User: The target is a PcfJ domain-containing protein from Alistipes: MRKEDLQRKMQQAQAAEEQFRELKSRFFGISFADGTIRVRVLQSVAEHLLEGELMHHCVFTNNYYARPESLILTAQIGEQHIETIEVSLETFQIVQSRGVCNRPTAYHDRIIGLVEQNMEQIRRCASA
The starting binder is a nanobody: EVQLVESGGGLVQAGGSLRLSCVASGITLESRIMAWYRQPPGNERDWVATIYRELAVYADSVKGRFTVSRDNAKNTLYLQMNSLEPEDTATYYCWDARQRIWGQGTLVTVSS

Predicted starting complex, target first:
């Protein structure tokens, strides 16, 4: 990746942070875990950029941070990002959960279950 | 009591332009996050663009061809659509992030 492209993306992310906070700040701080895997809501546009870079997918370049009905979460073990999850704020269903290069991991079913078990918390924040 | 009313849809030839309007009542648009969505016939609703203050963010499929703007004096949101293609055929909706409400939609049909 060229330096100019990354710098441009970083500037794009910075410019969109206020819009993102207005859209999604009611969900900030949402985090749940099963002892090993922690799932949390991304709290900045910069985190969407980092997630896309680490995971080699298009969560940032396809502007999910600006989609009012899309909530993006990351599943981690320690500091390692395992899967990126999209939840629909229209239906409160998991739209996708994908690991590096858009593939599910061995943890996929656990991640799906963890998000589904905690979906009511997300629903309540959307109604607040 | 909050209402969003879209208008300006119609039949247009490929390559043409069309400007949609969304008139709001019961809310003031000036400082709100607003969005445009579209629903192609027989398909799911697609995000088109989001605007907050001076920042508009667009779906890749419309970037460079569509422009969102607003007129605070008329409490109206606009979608300027240029270089239209048959794939842009859809019912277009405006959306208010605070109330999470939809307008009734306006149909755009792009013929080849």
């Amino acid at each position: 990746m060229r330096k100019e492209d990354l710098q441009r993306k970083m500037q794009q992310a910075q410019a969109a942070e206020e819009q993102f906070r207005e859209l999604k700040s009611r969900f900030f701080g949402i985090s749940f875990a099963d002892g090993t895997i922690r799932v949390r809501v991304l709290q900045s546009v910069a985190e969407h950029l980092l997630e896309g870079e680490l995971m080699h997918h298009c969560v940032f370049t396809n502007n999910y941070y600006a989609r009012p009905e899309s909530l993006i979460l990351t599943a981690q073990i320690g500091e390692q990002h395992i899967e990126t999850i999209e939840v629909s704020l229209e239906t409160f269903q998991i739209v996708q959960s994908r690991g590096v290069c858009n593939r599910p991991t061995a943890y996929h079913d656990r991640i799906i279950g963890l998000v589904e078990q905690n979906m009511e918390q997300i629903r309540r924040c959307a109604s607040a | 009591e909050v209402q969003l009313v879209e208008s300006g849809g119609g039949l247009v030839q490929a390559g043409g332009s069309l400007r949609l309007s969304c008139v709001a009542s019961g809310i003031t648009l000036e400082s709100r996050i607003m969005a445009w969505y579209r629903q192609p016939p027989g398909n799911e609703r697609d995000w088109v663009a989001t605007i907050y203050r001076e920042l508009a963010v667009y779906a890749d499929s419309v970037k460079g061809r569509f422009t969102v703007s607003r007129d605070n004096a008329k409490n109206t949101l606009y979608l300027q659509m240029n270089s239209l293609e048959p794939e842009d055929t859809a019912t277009y909706y405006c959306w208010d992030a605070r109330q999470r409400i939809w307008g009734q939609g306006t149909l755009v049909t792009v013929s080849s």
Where does it sit?

Advisor: Everything here, structures and outcomes alike, is computed rather than measured. Numbering runs sequentially along each chain, not by an antibody scheme.

Binder I33, T50, Y52, R53 and L55 face a helical stretch of the target from A16 to L23. Binder W47, V57 and W95 cover the target's N63 to E69 segment, while binder R45 and R100 reach the target loop carrying L89 and E90. Each trial is compared with the best design so far, called the reference.

User: What does L55F/R100K do?

Advisor: It is predicted to bind far more weakly. In the reference, binder L55 rests against target A16 and Q19, while binder R100 forms a salt bridge with target E69 and a hydrogen bond to the L89 backbone. The variant cannot be placed reliably, and either mutation could be responsible.

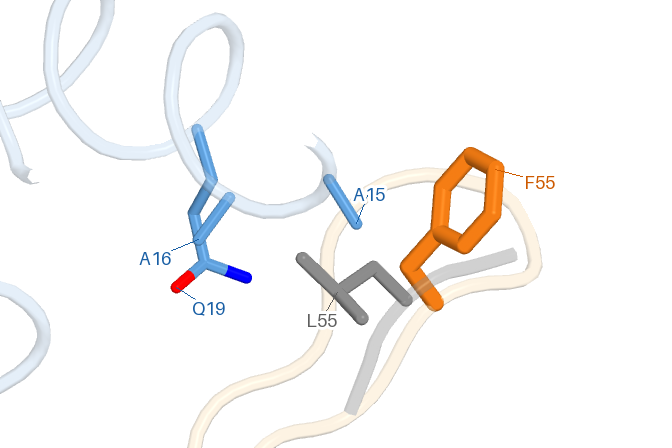
L55F overlaid on the earlier pose near target A15, A16 and Q19, with the old side chain gray, the new one orange and target residues blue. Throughout, dashed lines are the polar contacts of just the one model drawn; the text goes by what most predictions agree on, which may be fewer bonds.

User: And R53K?

Advisor: The modelled interaction is about as strong as before, so the reference stays. Lysine keeps the positive charge and the salt bridge to target E18. Binder Y37 gains contact with target E69, to no evident benefit.

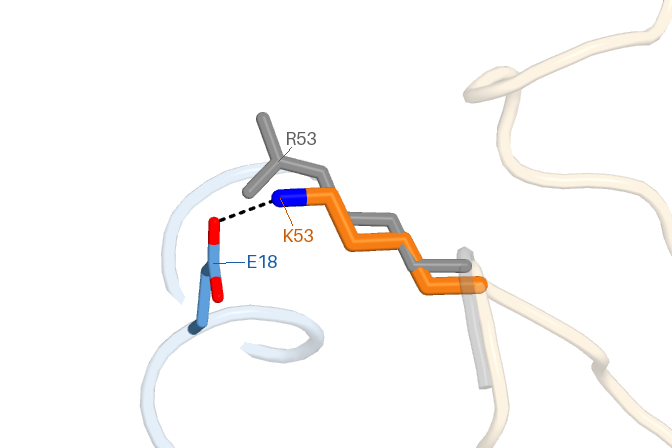
R53K beside target E18.

User: What about L29I?

Advisor: The calculation has no real preference, and L29 stays. Neither side chain at this CDR1 position makes lasting contact with the target.

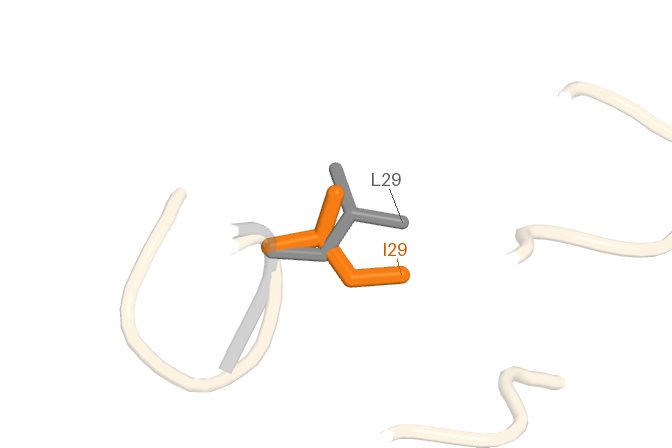
L29I, with no target residue close enough to draw.

User: How does R53T/R100K fare?

Advisor: The pair is predicted to destabilize the complex greatly, leaving no dependable pose. Threonine lacks the charge that pairs with target E18, and lysine offers fewer hydrogen-bonding directions than arginine toward target E69 and L89. R100K is common to both heavy losses, which makes it a suspect, but neither trial isolates it.

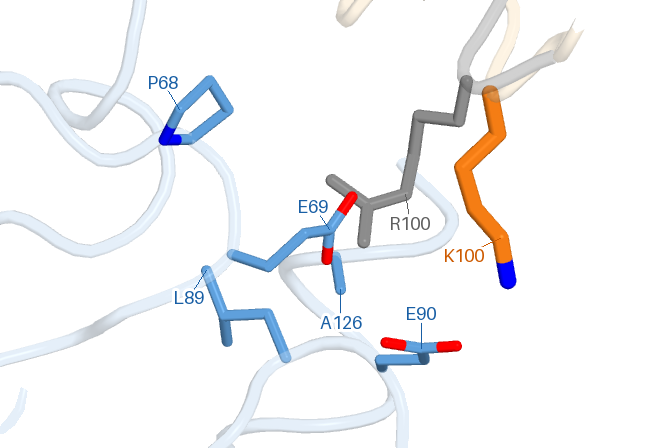
R100K overlaid on the earlier pose near target P68, E69, L89, E90 and A126.

User: What happens with E30S?

Advisor: Predicted binding is essentially unchanged, and the reference stands. Neither glutamate nor serine at this CDR1 position engages the target steadily, though binder Y37 picks up a hydrogen bond to the target's E69 backbone.

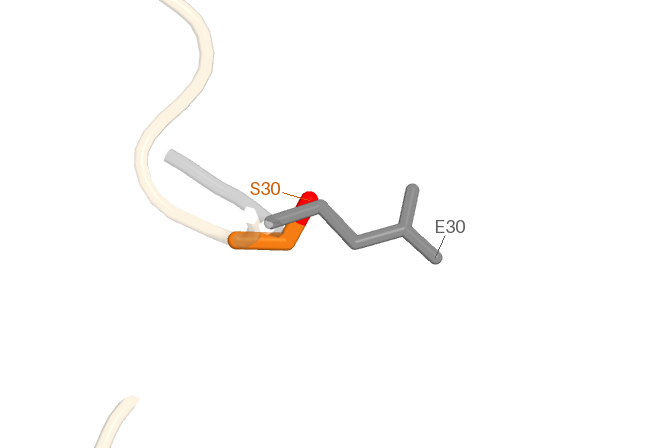
E30S, with no target residue within drawing range.

User: And A35P?

Advisor: The calculation strongly disfavors it. Binder A35 only grazes target P68, and the variant has no trustworthy pose. Proline restricts the backbone and removes an amide hydrogen, which this design may accommodate poorly, but the contacts do not settle the cause.

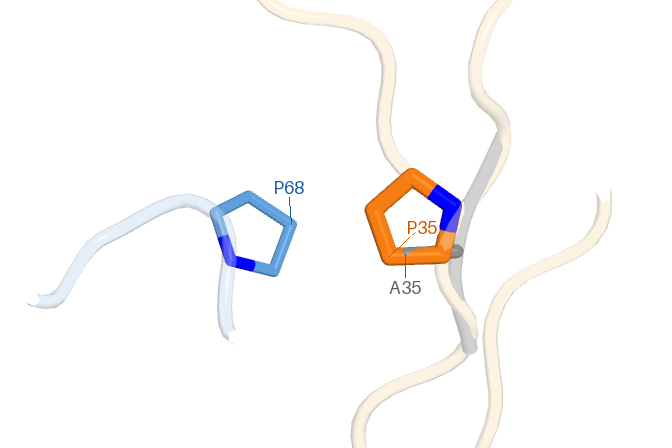
A35P overlaid on the earlier pose beside target P68.

User: What does I33V give?

Advisor: This variant is predicted to bind more tightly and becomes the reference. Valine in CDR1 lies against target E22 and L23 just as isoleucine does. With the partners unchanged, one possibility is that a side chain one carbon smaller fits more easily against the helix.

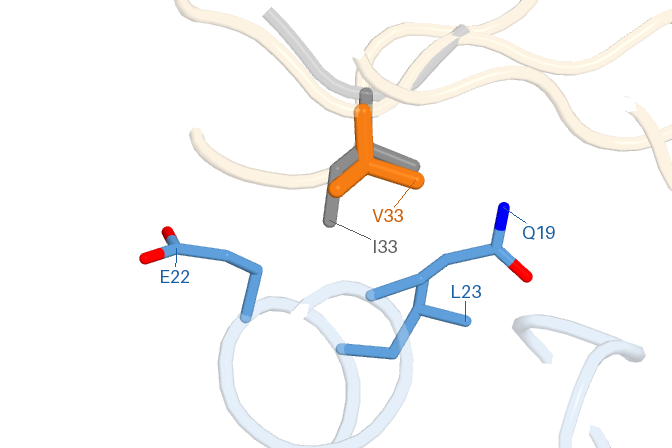
I33V facing target Q19, E22 and L23.

User: What if E30S/R53K is added to that?

Advisor: The modelled interaction gets stronger, and both mutations are carried forward. Binder S30 still has no lasting target contact, and K53 preserves the salt bridge to target E18, so the contacts do not explain the gain. Each mutation alone is neutral in the starting design; their combination, or the presence of V33, may matter.

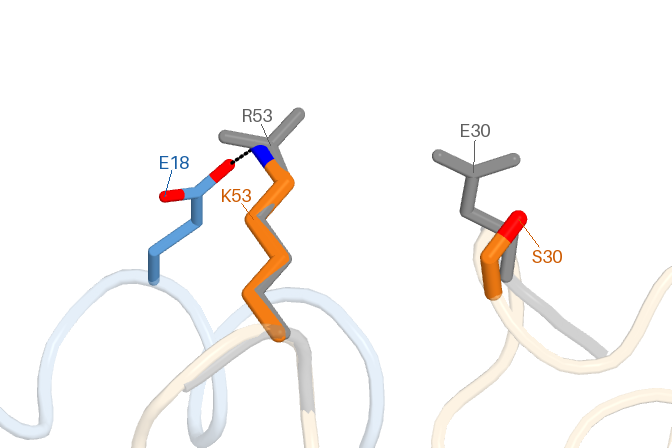
R53K and E30S, shown with target E18.

User: How about Y52G?

Advisor: Predicted binding stays about level, so Y52 is retained. This CDR2 tyrosine lies along target E18, Q19 and E22 and hydrogen-bonds to E18, whereas glycine merely brushes Q19. The binder also loses K53's salt bridge and L55's packing against target Q19.

New contacts may compensate: binder V33 reaches target Q19, and binder W95 meets target L23 and hydrogen-bonds to E69.

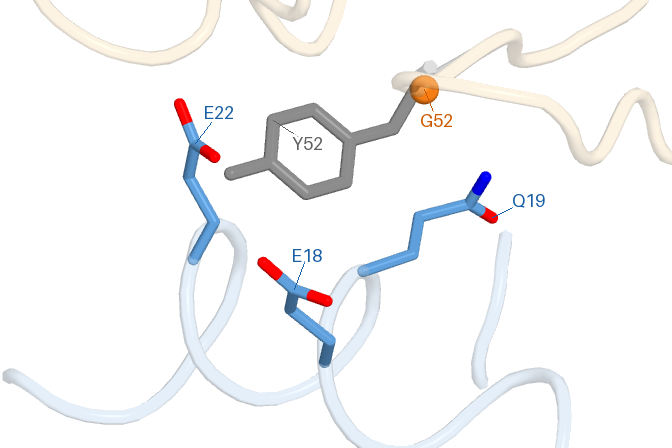
Y52G beside target E18, Q19 and E22.

User: What is the effect of T50D?

Advisor: Much weaker binding is predicted. Binder T50, in CDR2, sits between target Q19 and A66 and hydrogen-bonds to the A66 backbone. The variant has no reliable pose, but a charge would probably be costly to bury there, and ionized aspartate cannot donate a hydrogen bond as threonine does.

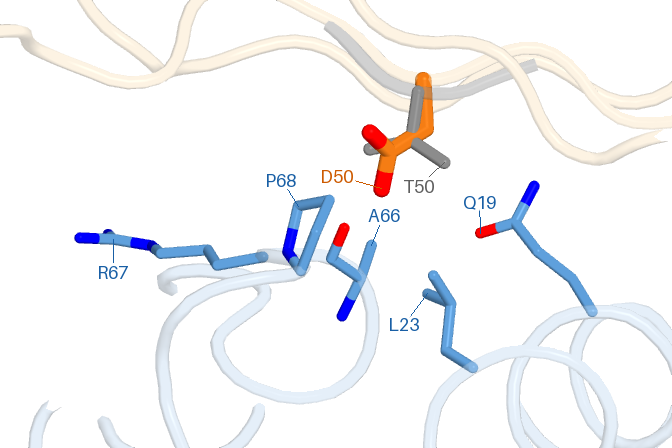
T50D overlaid on the earlier pose among target Q19, L23, A66, R67 and P68.

User: And T50I?

Advisor: It too is heavily disfavored by the calculation, with no convincing placement. Isoleucine keeps threonine's branching but is larger and lacks the hydroxyl. Taken with T50D, this suggests that the space beside target A66 suits a small, neutral hydrogen-bond donor.

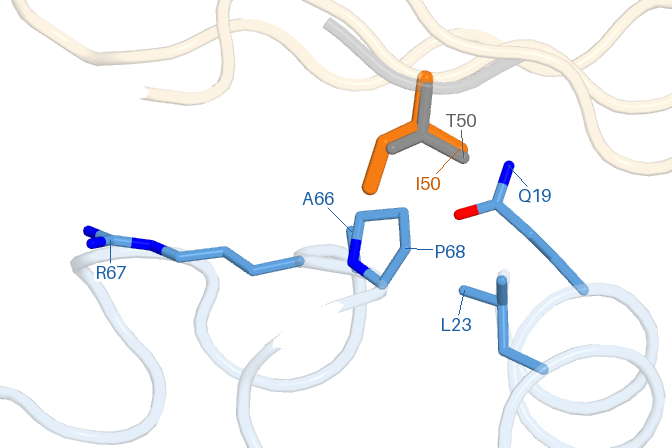
T50I overlaid on the earlier pose among target Q19, L23, A66, R67 and P68.

User: What does A97N do?

Advisor: It is predicted to stabilize the complex and joins the reference. Alanine at this CDR3 position hardly reaches target L23 and R26. Asparagine settles against L23 and hydrogen-bonds to the target's E22 backbone, so its extra reach and amide group plausibly supply the gain.

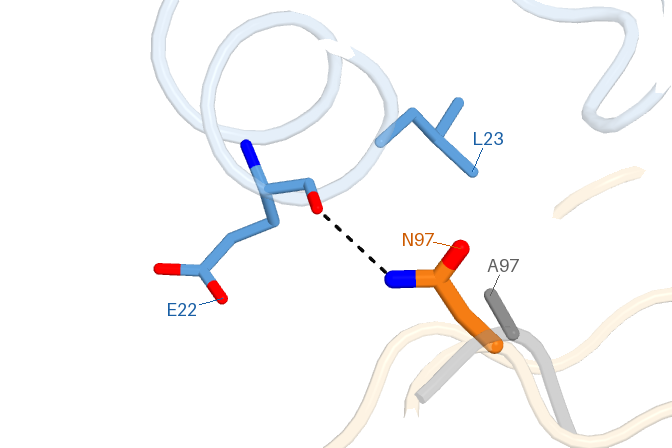
A97N next to target E22 and L23.

User: How does T50Y/R100Y turn out?

Advisor: The modelled interaction gets far weaker, and no pose can be trusted. A bulky ring at binder position 50 may crowd target Q19 and A66, while tyrosine at 100 cannot form arginine's salt bridge to target E69. Their separate effects are unknown.

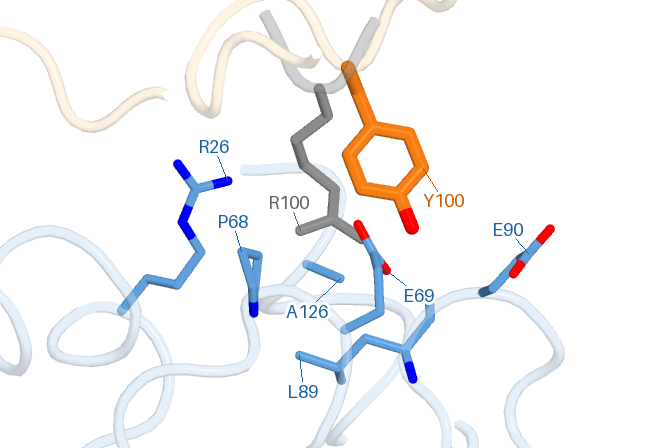
R100Y overlaid on the earlier pose near target R26, P68, E69, L89, E90 and A126.

User: What about T28N?

Advisor: It makes little difference to predicted binding and is not kept. Neither residue at this CDR1 position holds a target contact. Binder N97 loses its hydrogen bond to target E22, which suggests that bond is dispensable.

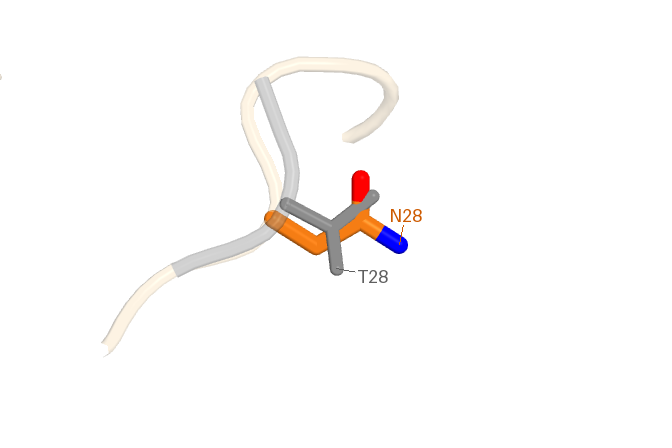
T28N, with no target residue near enough to show.

User: And V33A/Y52F?

Advisor: The calculation favors this pair, which becomes the new reference. Binder A33 still touches target L23, and its backbone now hydrogen-bonds to target E22. Binder F52 keeps the ring against target E18, Q19 and E22 without the hydroxyl.

Elsewhere, binder Y37 gains packing and a hydrogen bond with target E69, and binder T50 reaches target L23. The binder gives up W95's packing and R100's salt bridge with E69, along with N97's bond to E22. A smaller residue 33 may let the helix settle closer, but neither mutation can be credited alone.

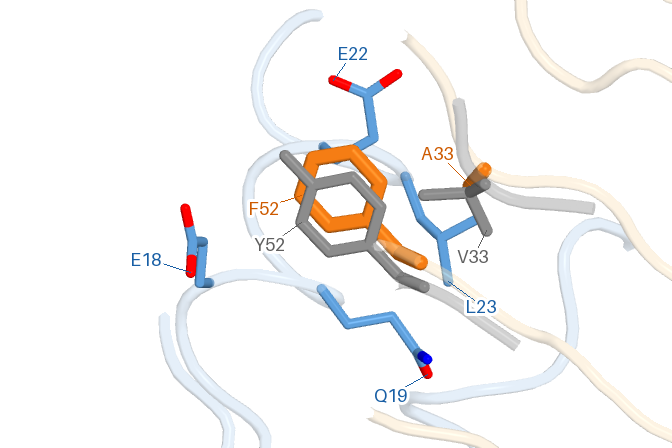
Y52F and V33A against target E18, Q19, E22 and L23.

User: What comes of A35P/Y58F?

Advisor: The complex is predicted to be about equally stable, so the reference stays. Binder P35 rests against target P68, as A35 now does. Binder position 58 bonds to target N63 through its backbone, which phenylalanine preserves. Among other shifts, binder N97 moves from target L23 to P68, and binder R98 bonds to the target's E22 backbone.

Proline's earlier penalty therefore seems to depend on context, whether the accumulated mutations or Y58F.

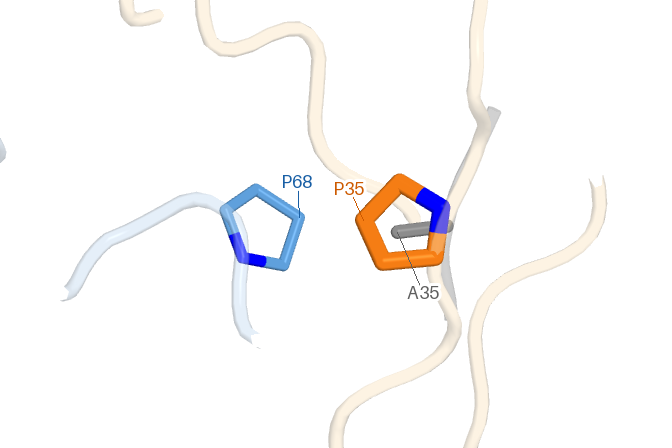
A35P beside target P68.

User: Which design comes out best overall?

Advisor: The one carrying E30S/I33A/Y52F/R53K/A97N, which is predicted to bind far more tightly than the start: EVQLVESGGGLVQAGGSLRLSCVASGITLSSRAMAWYRQPPGNERDWVATIFKELAVYADSVKGRFTVSRDNAKNTLYLQMNSLEPEDTATYYCWDNRQRIWGQGTLVTVSS

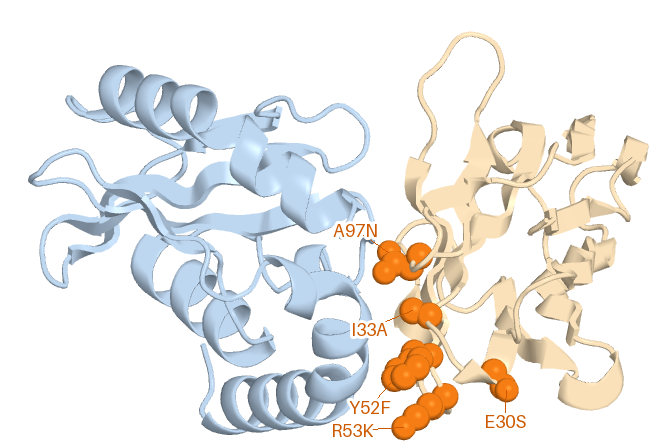
The whole final complex, with the target pale blue, the binder pale orange and side chains that differ from the start as orange spheres.

User: What does this target want from a binder?

Advisor: Along the target helix, the predictions favor a small nonpolar side chain at binder position 33 and asparagine at 97, both against target L23. The best design also has an aromatic ring at 52, though glycine is tolerated, and leucine at 55. Its positive K53 and R98 pair with target E18 and E22.

Across target N63 to E69, binder Y37, W47, V57 and W95 supply aromatic and nonpolar packing, while T50 offers a small hydroxyl-bearing side chain to the target's A66 backbone.

The predictions argue against aspartate or larger side chains at binder position 50, and for caution with proline at 35. They also favor keeping R100 beside target L89, although its replacements appear only alongside other mutations. Single mutations at binder positions 28 to 30 offer little predicted gain.